Client: The target is an SRPBCC domain-containing protein from Pseudomonadota, possibly just one domain of it: MAQFRSIFTIEASPTRVWDVLTDFGRYTEWNPLFQSAEGSLTSSSRVRLTHKPPFGRSIKLRGRIVRLEPERELILRTGSALPGLYRSETGFRLEAAEGVVRLHHHESFGGLAMGIVAGANGIKMQEGCYALNLAIKRRSEDQCWKSWPRARG

My starting minibinder is: SNHVYNAEQQAEVDKMQKVAAKYGPLIWELLVDLQASSDGKLMAKLIKQIKKLIKQFQKQARPLYKDFMSKFGGDKAASQAYAADYGPLMKDS

Consultant: All structures and binding effects here are computational predictions, not experimental measurements.

Client: Is the L89N, S93H mutant worth synthesizing if I want tighter binding?

Consultant: Probably not; predicted binding looks unchanged. In the binder's third helix, N89 keeps target I116 and trades G115 for L112, while the terminal H93 lets go of L112. This end seems to tolerate polar residues. The starting design remains the current lead.

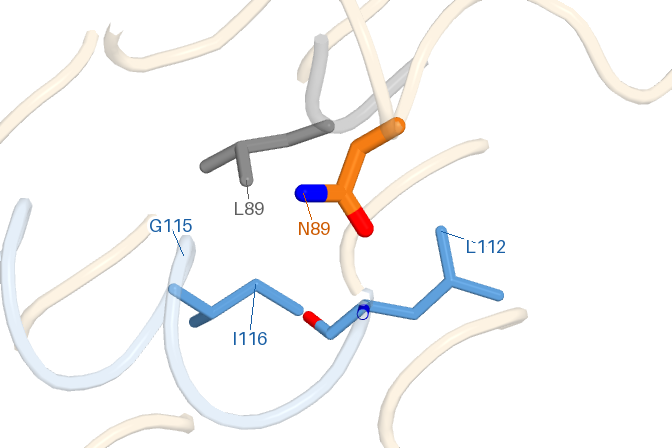
L89N beside target L112, G115 and I116, with the old side chain gray, the new one orange and target residues blue. Only one of the repeated predictions is pictured each time, with dashes for its possible hydrogen bonds; only those that persist from model to model count as bonds in the text.

Client: Is binding enhanced by W28F with I50F?

Consultant: No, it is predicted to be greatly diminished. W28, in the first helix, nestles among target P53, F55, I59, M114 and V117 and hydrogen-bonds to the R57 backbone. Phenylalanine, smaller and lacking the ring NH, loses that bond, I59 and M114. That is a plausible cause, though F50 in the second helix also changes, adding target A113.

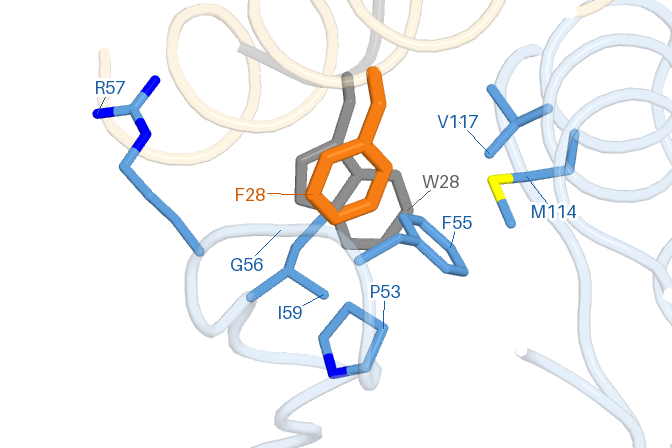
W28F among target P53, F55, R57, I59 and M114.

Client: Does E29D with L31M favour binding or disfavour it?

Consultant: The prediction disfavours it. In the first helix, the shorter D29 retains the salt bridge to target R57, but M31 leaves A113 for I59 and Y86. Neighbouring hydrophobic contacts also slip, so disturbed packing may be the cost.

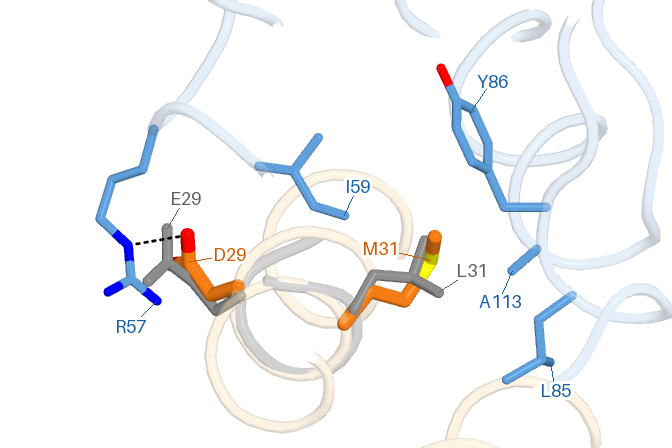
E29D and L31M near target R57, I59, Y86 and A113.

Client: Is V32F with Q35A worth making?

Consultant: No, it probably binds far worse. Further along the first helix, bulky F32 gives up target I59 for S58. A35 still touches I59, but loses glutamine's contact with S80 and its hydrogen bond to the K60 backbone. Either swap could loosen the fit along this strand.

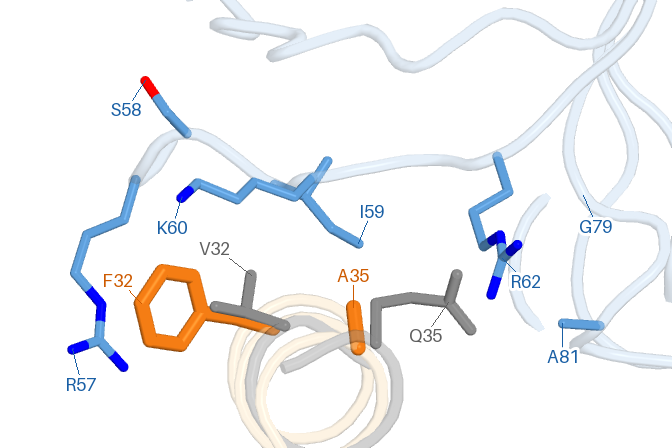
V32F and Q35A beside target R57, S58, I59 and K60.

Client: Do F57Y and L89K enhance binding?

Consultant: No, it is essentially unaltered in the model. Y57, in the second helix, rests against target I116 as phenylalanine does, apparently with room for its hydroxyl. K89 keeps G115 but drops I116, so that contact seems dispensable.

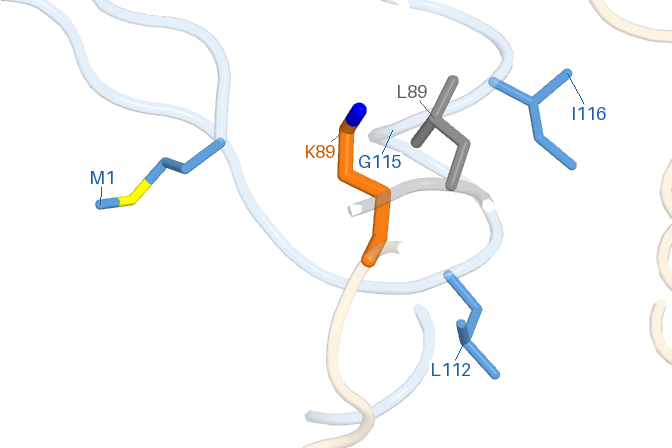
L89K near target L112, G115 and I116.

Client: Which way do I54G and K91I push binding?

Consultant: They are predicted to disfavour it. From the second helix, I54 covers L112, A113 and I116 on the target's helix. Glycine only grazes I116 and may also destabilize its own helix. In the binder's tail, I91 loses lysine's faint contact with L112, presumably a lesser matter.

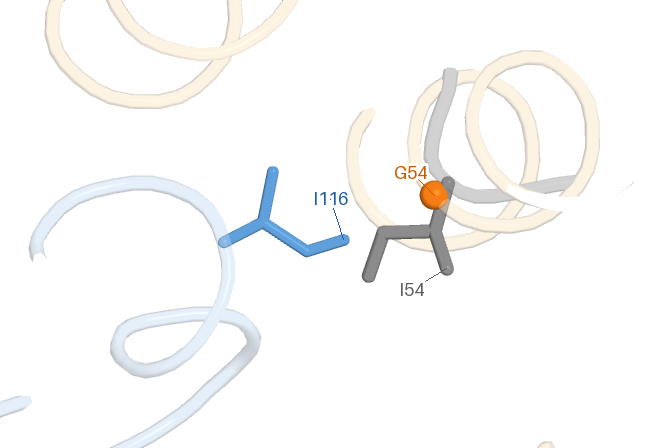
I54G beside target I116, with the old binder overlaid on the new pose.

Client: Should I synthesize L31K with I47T?

Consultant: No, expect much weaker binding. K31 leaves target A113 and brings a charge against the largely nonpolar I59, Y86 and M114. In the second helix, the smaller, polar T47 loses target L82 and L85. Both swaps plausibly spoil hydrophobic packing.

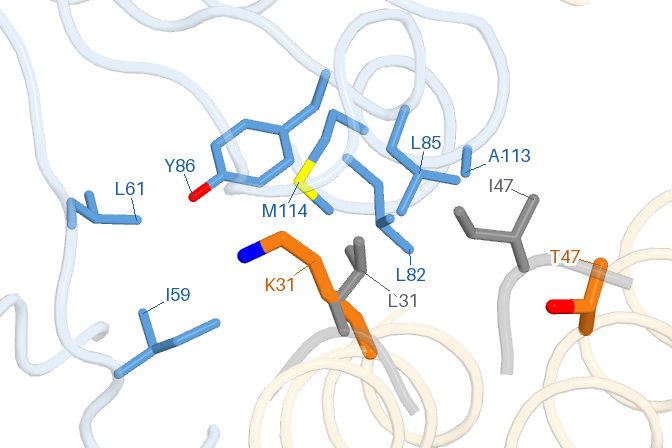
L31K and I47T among target I59, L82, L85, Y86, A113 and M114.

Client: Is binding enhanced by I47F with K91E?

Consultant: No, predicted binding is about the same. F47 keeps target L82 and L85, suggesting this loop accepts a larger hydrophobic partner. E91 merely brushes L112, as lysine does, despite the reversed charge.

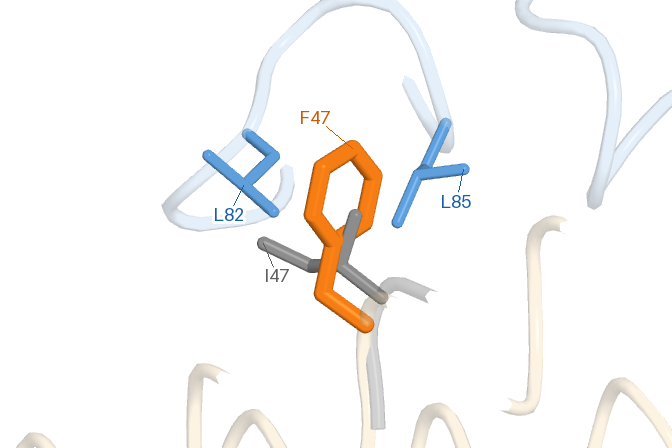
I47F against target L82 and L85.

Client: Does W28R with L89N favour binding?

Consultant: It strongly disfavours it, by prediction. R28 preserves the hydrogen bond to the target's R57 backbone but loses F55 and M114, while N89 keeps leucine's partners. Since L89N appeared in a neutral mutant, I suspect position 28: the bond alone seems insufficient without tryptophan's broad ring.

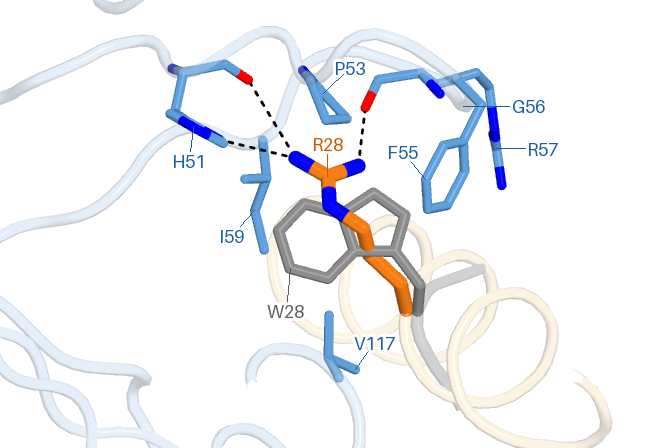
W28R among target P53, F55, R57, I59 and V117.

Client: Would I54W with D92F be worth synthesizing?

Consultant: No, it likely binds far worse. W54 holds target L112 and I116 but loses A113, and nearby binder I50 slips off L85. Tryptophan may be too bulky here. The tail's F92 gains firmer contact with L112, without rescuing the mutant.

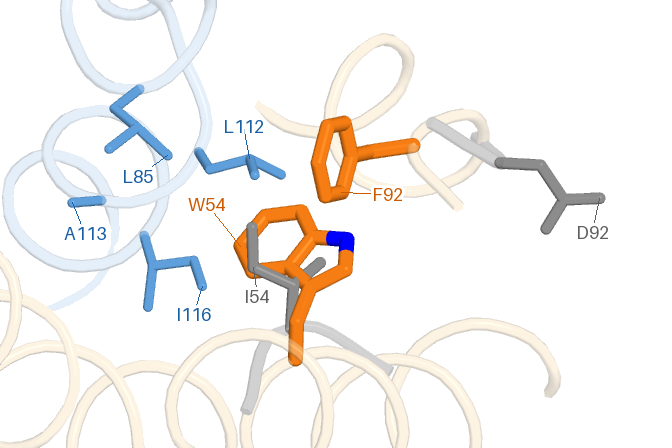
I54W and D92F near target L85, L112, A113 and I116.

Client: Do K51R and I54R enhance binding?

Consultant: No, the model has it diminished. Position 51, in the second helix, has no lasting target contact either way. R54 loses target A113 and places a charge beside L112 and I116. All the replacements for I54 lose A113, suggesting isoleucine's shape matters.

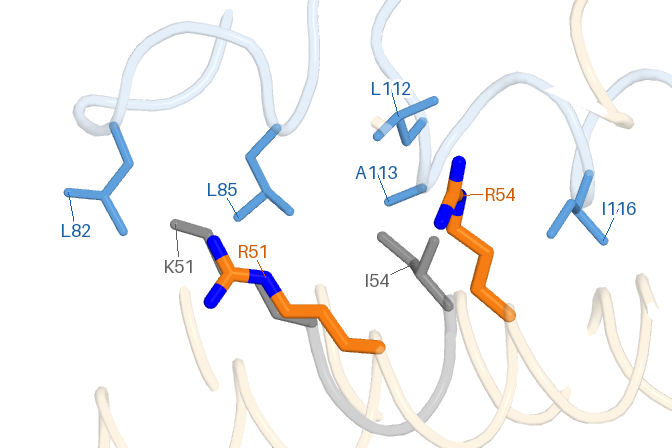
K51R and I54R near target L85, L112, A113 and I116.

Client: Does A21V with S70K favour binding or disfavour it?

Consultant: It favours it in the prediction, and this mutant becomes the current lead. In the first helix, valine's extra carbons turn a glancing touch on target A120 into real packing. Position 70, in the second helix, makes no stable target contact before or after, so contacts cannot explain any contribution from it. Neither swap earns the credit alone.

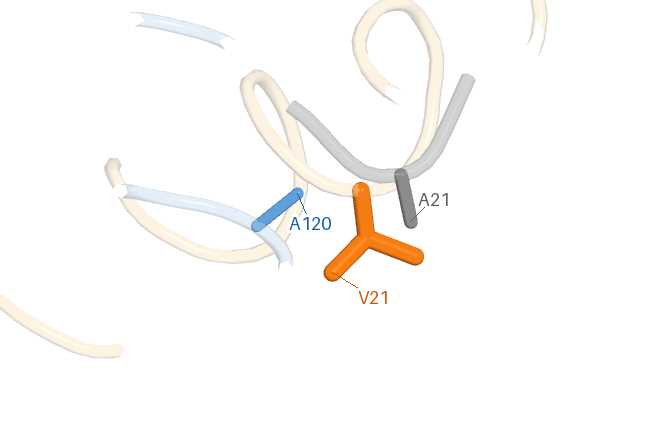
A21V beside target A120.

Client: On that lead, are E29K and L89F worth making?

Consultant: No, binding is probably far worse. K29 loses the salt bridge to target R57 and puts a like charge nearby, the likeliest explanation. F89 keeps G115 and I116, though it could share the blame.

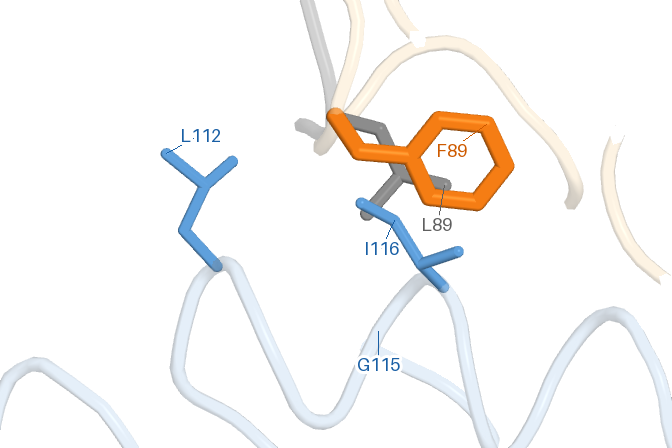
L89F near target L112, G115 and I116.

Client: Is binding enhanced by V21A with G24A?

Consultant: Yes, it is predicted to be enhanced, making this the current lead, with K70 retained. Restoring A21 weakens the contact with target A120. One turn along, G24 only skims I116, V117 and A120, whereas alanine's methyl sits against V117. It may fill a small gap and steady the binder's helix.

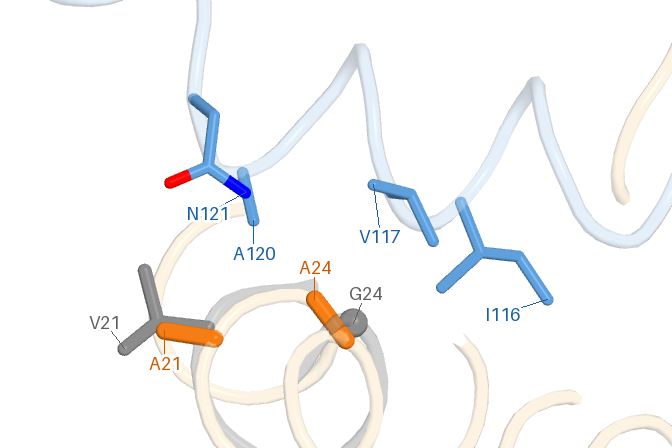
G24A and V21A facing target I116, V117, A120 and N121.

Client: What do L31E and F57Y do to binding?

Consultant: They heavily disfavour it in the model. The binder docks differently: E31 trades target Y86 and A113 for I59, and Y57 moves from I116 to L112. F57Y appeared in a neutral mutant, so I suspect the charge at 31, in a largely nonpolar site.

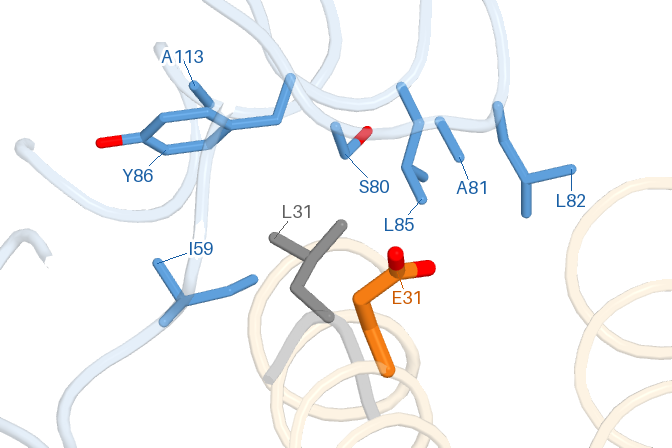
L31E among target I59, L85, Y86 and A113.

Client: Is Q17S with F57Y worth synthesizing?

Consultant: Probably not; computed binding looks unchanged. The shorter S17, in the first helix, loses a hydrogen bond to the target's G119 backbone, while Y57 keeps I116. That bond may matter little, or be offset by a new one from binder Q35 to the target's A81 backbone.

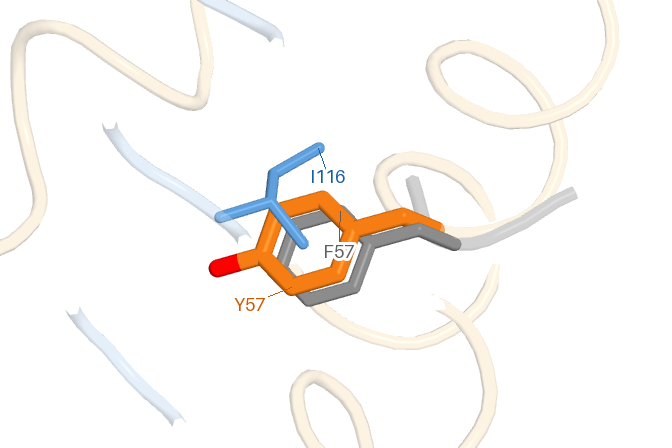
F57Y against target I116.

Client: Do A24G and D33E enhance binding?

Consultant: No, predicted binding falls sharply. G24 gives up the snug contact with target V117. Also in the first helix, E33 loses aspartate's salt bridge to target R57 despite having the same charge, so length may matter. Either loss could be responsible.

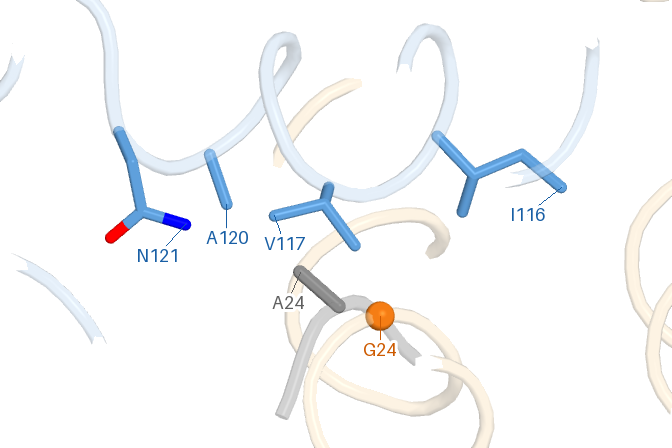
A24G facing target I116, V117, A120 and N121.

Client: Does Q58I with L89F favour binding or disfavour it?

Consultant: It is expected to disfavour it. In the second helix, I58 loses a faint touch on target L112, while F89 adds L112 to G115 and I116. These contacts don't explain the decline.

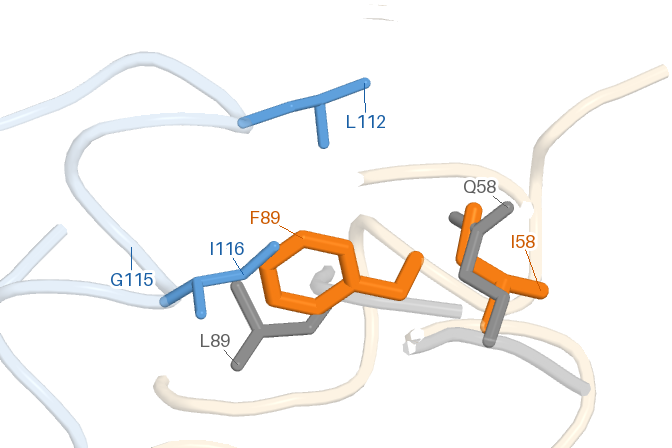
Q58I and L89F near target L112, G115 and I116.

Client: Which design is best overall?

Consultant: The one carrying G24A and S70K, confidently modelled and predicted to bind far better than the start: SNHVYNAEQQAEVDKMQKVAAKYAPLIWELLVDLQASSDGKLMAKLIKQIKKLIKQFQKQARPLYKDFMKKFGGDKAASQAYAADYGPLMKDS

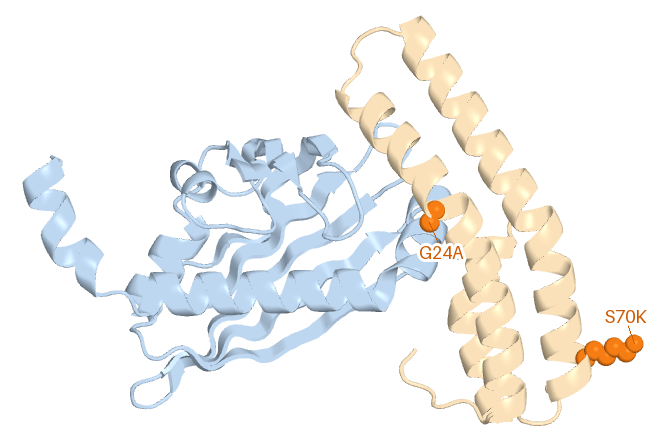
The final complex, with the target pale blue, the binder pale orange and side chains that differ from the start as orange spheres.

Client: What does this target want from a binder?

Consultant: The swaps came in pairs, so individual roles are inferred. The predictions favor a first helix with alanine at 24 against target V117, tryptophan at 28 providing both broad packing and a backbone hydrogen bond, and leucine at 31 by A113 and Y86. They favor E29 and D33 pairing with target R57, and compact V32 and hydrogen-bonding Q35 along the strand at I59 and K60.

In the second helix, they favor isoleucine at 54 against the target's helix, hydrophobic residues at 47 and 50 by L82 and L85, and an aromatic at 57 against I116. Position 17 and the tail look more forgiving, although both F89 mutants fare worse.

Avoid replacing W28, putting charge at 31 or 54, shrinking or enlarging I54, or breaking the salt bridges to target R57.